Side-chain changes in a minibinder against an acetyltransferase

The target is an acetyltransferase: MYNDLTPELVAAREQAVLLSNQYNASFSRPAAERQAILRRLLGSIGEGVHFEPTFRCEFGRNIHIGNNFYANFDCVMLDGGGIFIGDDVLLAPRVGIYTSNHAIDAAERAAGGCYAKPVRIGNRVWIGAGVHVNQGVTIGDGSVIGSGSVVTSDIPPNVVAAGVPCRVLRPITDADKTGFRP

The starting binder has 91 residues: GYSEEDREVLERYLRWFVRIMNDFFGDEYEDEYEEAMEEAFEIFMANGQDLEAAREEMLERVNEILPEFSEEDRELMLALMEAMFSAFADR

Structure prediction before any mutation:
């Protein structure tokens, strides 16, 4: 349990708002310029990292993303506990990833009591629109999360999962291949 | 043997598999789900982590451990194991 209201954390959130405002306002600017803003905002990124507007995050510096990442409109990341995303990840619109919770005890919550657990998103994951990912969750490589799901526990690799709470629906198999070629 | 990291990944995959099977089919055969996953993994590893090479032998073993289930259900179980084993091999 940590105090969410320290001056250092308040100042860090203010800085994240300023940098995310700059990133979102840079829509249509050259990729190199936009990547430079993300490198100032986020903890670490690989190549080809892109967020459609309006991306918001709590701190930014606790977000780590690999290569070839695309997030559609209005995604939110509350990264107090750390967010670790692999390569080739797709987020649909309005995906929220939340790594911190207020204390359940009302008096502790009023005093700023907060706790955090990291979220880990594997490689080649696709997260559907309006999905919420709760603290401490790992989503395994290659998995697909159906729109509108609330992910409260870990998801194994290479499955389709959906629902509230999110559950595995089936494995992804060769039957899912369509023969598409770019 | 397996490295410490490999054992931790396998234990996590085992817990996931058993939980999913309990969700799909109930917990009456929980020990058999665990046995089937463990033995299929050993066959997978014995075949050099090559799913295509291991598949027939894994399915035979699953059929022996879980005869109460339909062929369709056992094939689903194997496909779920293979999803996890594929991820294990890509590590």
């Amino acid at each position: 349990m940590y105090n969410d209201l320290t001056p250092e954390l308040v100042a860090a959130r203010e800085q994240a708002v300023l940098l995310s405002n700059q990133y979102n306002a840079s829509f249509s600017r050259p990729a190199a310029e936009r990547q430079a803003i993300l490198r100032r905002l986020l903890g670490s990124i690989g190549e080809g990292v892109h967020f459609e507007p309006t991306f918001r995050c709590e701190f930014g510096r606790n977000i780590h993303i690999g290569n070839n990442f695309y997030a559609n409109f209005d995604c939110v990341m509350l990264d107090g506990g750390g967010i670790f995303i692999g390569d080739d990840v797709l987020l649909a619109p309005r995906v929220g990833i939340y790594t911190s919770n207020h204390a359940i005890d009302a008096a502790e919550r009023a005093a700023g009591g907060c706790y955090a657990k990291p979220v880990r998103i594997g490689n080649r994951v696709w997260i559907g629109a309006g999905v919420h990912v709760n603290q401490g969750v790992t989503i395994g490589d290659g998995s697909v999360i159906g729109s509108g799901s609330v992910v409260t526990s870990d998801i194994p690799p290479n499955v389709v999962a959906a629902g509230v709470p999110c559950r595995v629906l089936r494995p992804i198999t060769d039957a899912d291949k369509t023969g598409f070629r770019p | 043997g397996y490295s410490e990291e490999d054992r931790e990944v396998l234990e996590r995959y085992l817990r996931w598999f058993v939980r999913i099977m309990n969700d799909f089919f109930g917990d009456e055969y929980e020990d058999e789900y665990e046995e089937a996953m463990e033995e299929a993994f050993e066959i997978f590893m014995a075949n050099g982590q090559d799913l295509e090479a291991a598949r027939e032998e894994m399915l035979e073993r699953v059929n022996e451990i879980l005869p109460e289930f339909s062929e369709e259900d056992r094939e689903l179980m194997l496909a779920l194991m293979e999803a996890m084993f594929s991820a294990f091999a890509d590590r």

The site combines a target loop, D154 to N158, with strand residues V159 and R167 to P171. Its prolines and valines offer nonpolar surface, with polar R124, T138 and D141 nearby. The binder faces it with helices 1 and 4.

All structures and binding outcomes here come from computation, not experiment. Each variant is compared with the parent sequence, meaning the best design so far, and only a predicted improvement is carried forward.

Q: Say whether L76→V + L80→A raises predicted binding.

A: It doesn't; it lowers it sharply. Both leucines sit on binder helix 4 and rest against target P171. With the shorter side chains, the binder cannot be placed reliably. Lost nonpolar coverage of P171 is a likely cause, though neither change can be blamed alone.

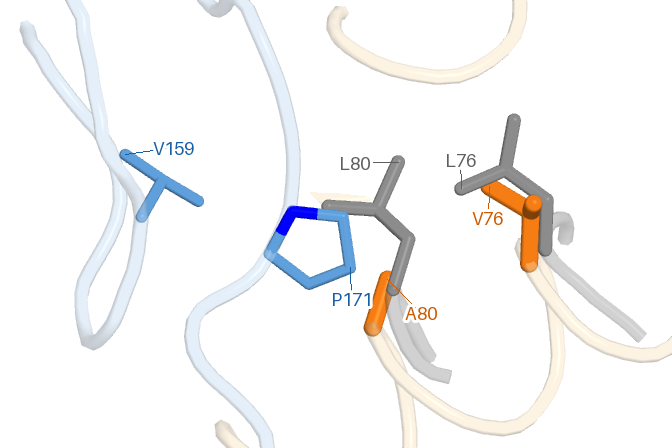
L76→V + L80→A near target V159 and P171, with old side chains gray, new ones orange and target residues blue. In every panel, a dashed line is a polar contact in that particular model; the description keeps to bonds found in a majority of the models.

Q: Will L76→R + L80→F let the binder engage the target more strongly?

A: Yes, more strongly, according to the prediction. Binder R76 gives up leucine's contact with target P171, but F80 extends from P171 across V159, V168 and R170. Elsewhere, binder W16 loses target I155, and binder F24 eases off V168. The broad aromatic ring plausibly outweighs these losses. This variant becomes the parent sequence.

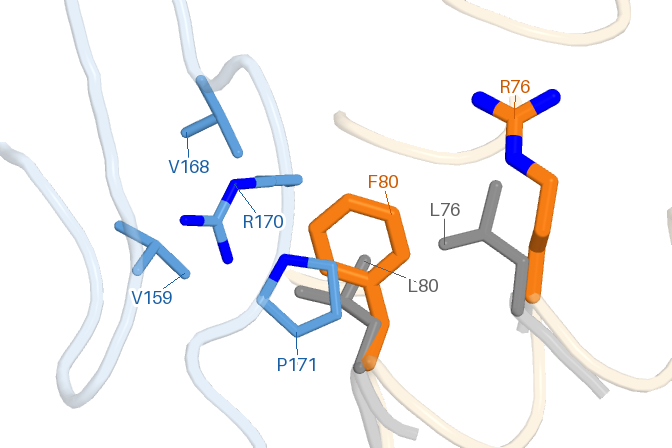
L76→R + L80→F near target V159, V168, R170 and P171.

Q: Compared with the parent sequence, does the A87→I + D90→E version have improved binding?

A: No, predicted binding declines. On binder helix 4, I87 adds target D141 and N158 to alanine's contact with P157, and E90 forms a salt bridge with target R124, which D90 only grazes. Binder S86 gains a hydrogen bond to N158, while binder M84 loses P156. Perhaps the bulkier isoleucine shifts the helix; added contacts need not mean a better fit.

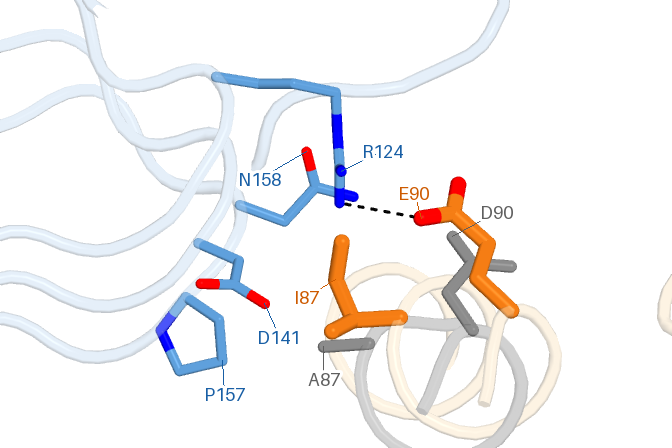
A87→I + D90→E near target R124, D141, P157 and N158.

Q: Does the binder bind the target better with W16→V + A87→M?

A: No, it is predicted to bind far worse. In the parent sequence, W16 on helix 1 covers target D154, P156 and P157, and A87 meets P157. The variant has no dependable bound arrangement. Valine may be too small to replace tryptophan, methionine may crowd the loop, or both.

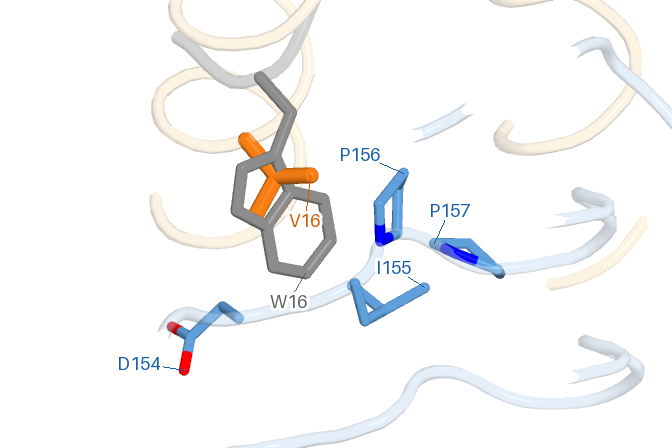
W16→V near target D154, I155, P156 and P157.

Q: Would ordering F24→Y give me a better binder than I have now?

A: No, the prediction is a worse binder. Either ring on helix 1 only brushes target V168 and L169, and binder D90 even gains a salt bridge to target R124. The contacts don't explain the decline.

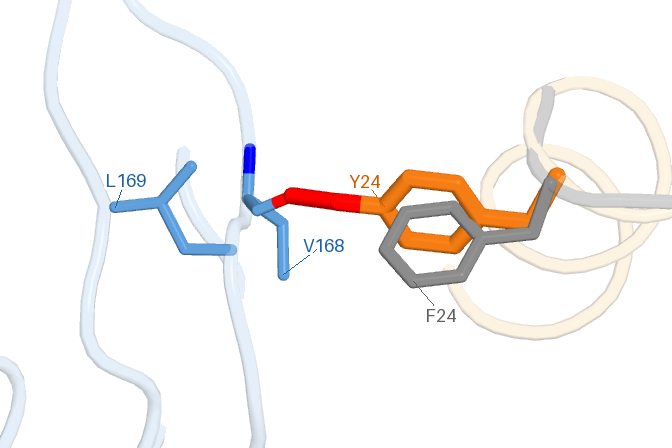
F24→Y near target V168 and L169.

Q: Does R19→M reduce the binder's affinity for the target?

A: No, computed affinity seems steady. Neither arginine nor methionine at this helix 1 position keeps a consistent target contact here, which may be why removing the charge matters little.

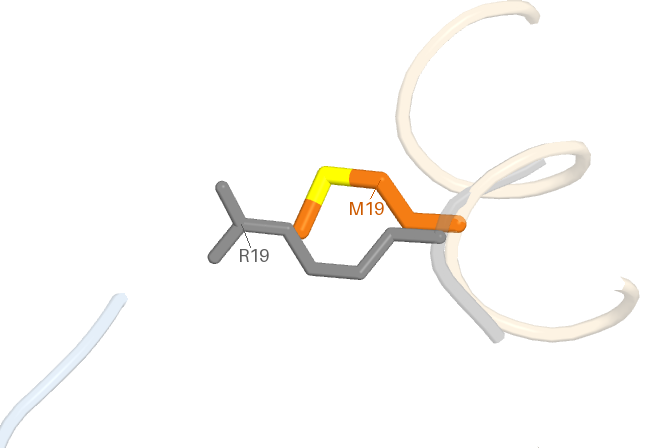
R19→M, with no target residue close enough to draw.

Q: Say whether L10→F raises predicted binding.

A: It doesn't; predicted binding is flat. This helix 1 position makes no lasting target contact with either side chain, so the larger ring apparently has nothing to cover.

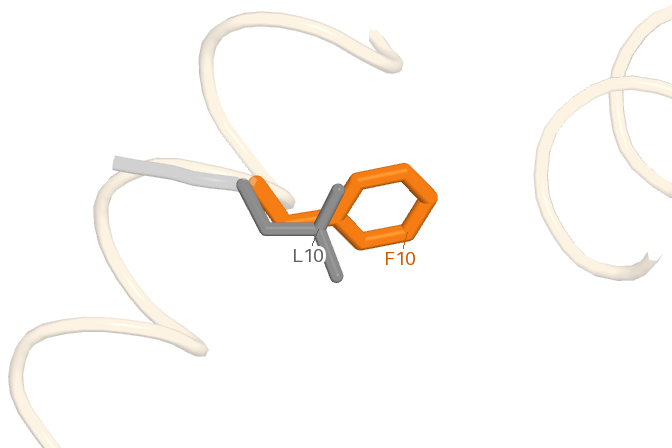
L10→F, with no target residue within drawing range.

Q: Will Y13→Q let the binder engage the target more strongly?

A: No, less strongly in the model. Y13 on helix 1 lies against target P157, and glutamine fails to hold that contact. Aromatic rings stack well on proline, and a flexible polar side chain is probably a poor substitute.

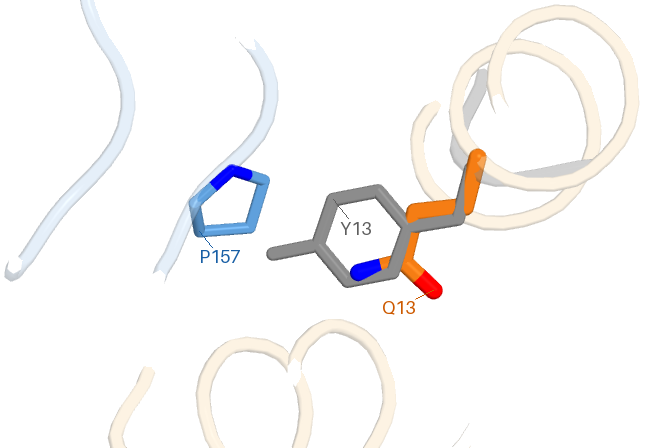
Y13→Q near target P157.

Q: Against the parent sequence, has the F80→V version improved binding?

A: No, predicted binding has declined steeply. The ring spanning target V159, V168, R170 and P171 is gone, and the binder's placement becomes uncertain. Valine is also nonpolar, so reach and shape seem to matter here.

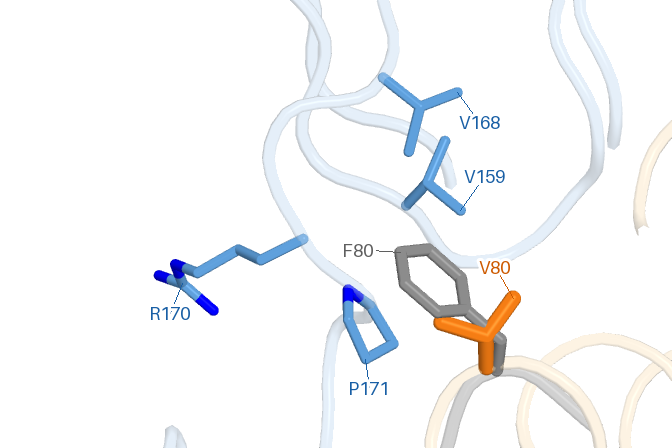
F80→V near target V159, V168, R170 and P171.

Q: Does the binder bind better with F24→M + F80→L?

A: No, modelled binding is much worse. Binder F24 only skims target V168 and L169, whereas F80 covers the strand patch; with both replaced, no trustworthy complex emerges. The starting binder accommodates L80, but there L76 also meets target P171. Leucine may be inadequate without that support, although M24 could share the blame.

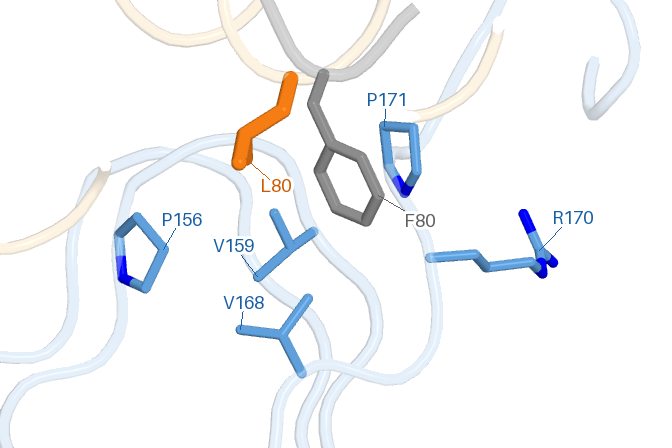
F80→L near target P156, V159, V168, R170 and P171.

Q: Would ordering F80→Y give me a better binder?

A: No, a worse one is expected. Tyrosine touches the same target residues as phenylalanine, so the contacts alone give no reason. One possibility is the cost of stripping water from its hydroxyl against a largely nonpolar patch.

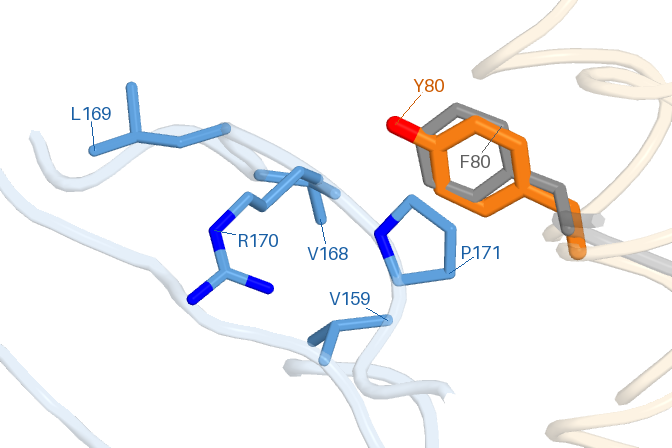
F80→Y near target V159 and V168 to P171.

Q: Does I20→V reduce the binder's affinity for the target?

A: No, predicted affinity increases. Valine on helix 1 keeps isoleucine's contact with target V168, while binder W16 gains target T138 and binder M84 gains target P157. Trimming one carbon may let those side chains settle closer. V20 joins the parent sequence.

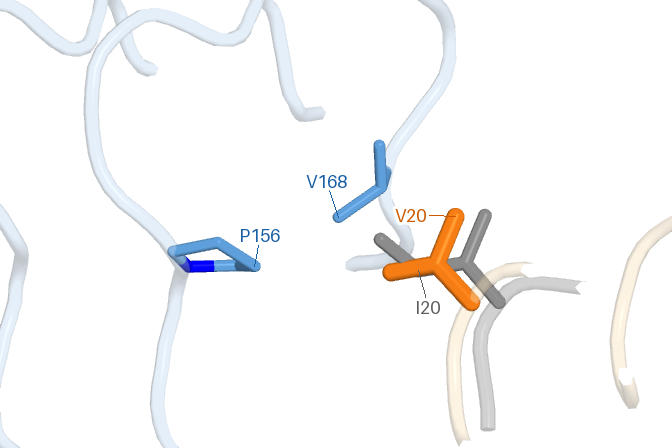
I20→V near target P156 and V168.

Q: Say whether D90→A raises predicted binding.

A: It doesn't; the prediction is about level. Both side chains on helix 4 make only glancing contact with target R124, suggesting that the negative charge contributes little.

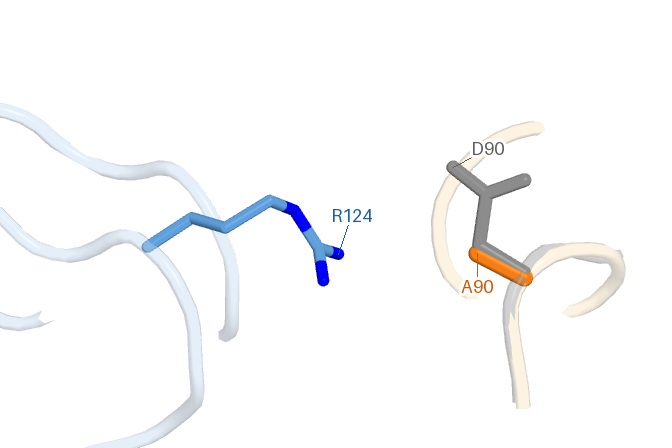
D90→A near target R124.

Q: Will R76→L let the binder engage the target more strongly?

A: Yes, more strongly, as computed. Arginine has no stable partner on the target, whereas leucine restores contact with P171, whose nonpolar ring should suit it. This suggests that the earlier gain came from F80, despite R76. L76 joins the parent sequence.

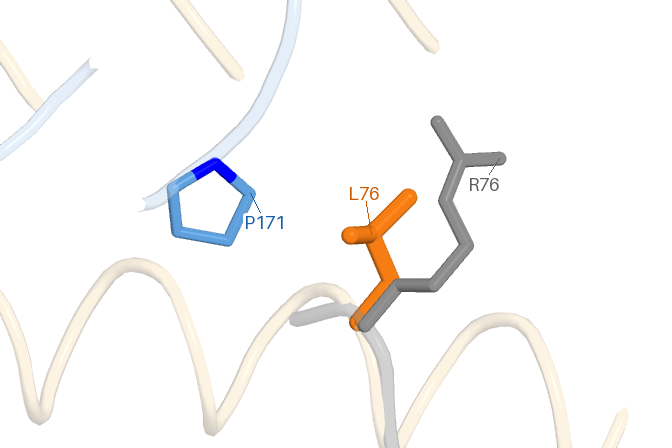
R76→L near target P171.

Q: Compared with the parent sequence, does D23→G + F80→Y improve binding?

A: No, predicted binding falls greatly. On helix 1, glycine loses aspartate's faint contact with target R167. Binder Y80 keeps the ring's contacts and adds a hydrogen bond to the backbone of target R170. Tyrosine alone is unfavorable in the earlier variant, and glycine may compound that by destabilizing the helix.

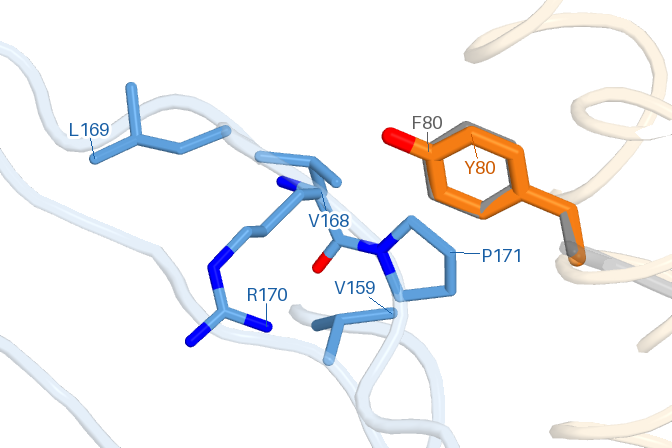
F80→Y beside target V159, V168, L169, R170 and P171.

The best design carries I20→V + L80→F and is predicted to bind far better than the start: GYSEEDREVLERYLRWFVRVMNDFFGDEYEDEYEEAMEEAFEIFMANGQDLEAAREEMLERVNEILPEFSEEDRELMLAFMEAMFSAFADR

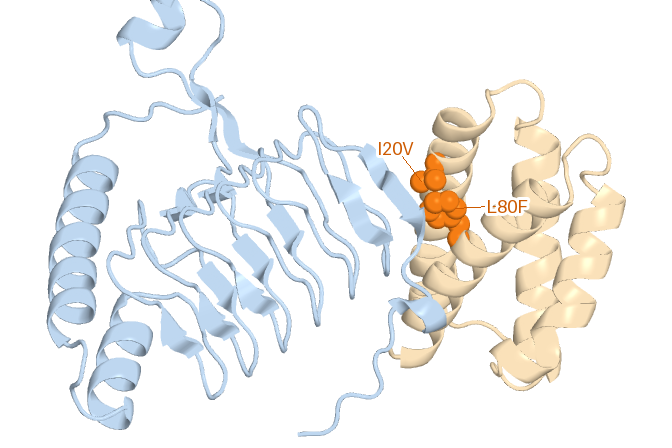
The final complex, with the target pale blue, the binder pale orange and the side chains changed by I20→V + L80→F as orange spheres.

The predictions favor a closely fitted, mostly nonpolar binder face. Against the target strands, they favor phenylalanine at binder position 80, leucine at 76 alongside A79 on target P171, and valine at 20 on target V168.

Against the target loop, they favor keeping binder aromatics Y13 and W16, with M84 and small A87 on the prolines. In the confidently modelled final complex, binder W16 also hydrogen-bonds to target D154, and binder R19, though replaceable earlier, bonds to that residue's backbone. Binder A83 makes a backbone hydrogen bond to target N158.

The predictions disfavor smaller side chains at binder position 80, tyrosine at 24 or 80, and glutamine at 13. Shrinking 16, enlarging 87 and placing glycine at 23 are suspect, though each appears only alongside another change. An added salt bridge or hydrogen bond is no assurance of a predicted gain on this target, where nonpolar fit appears to count for more.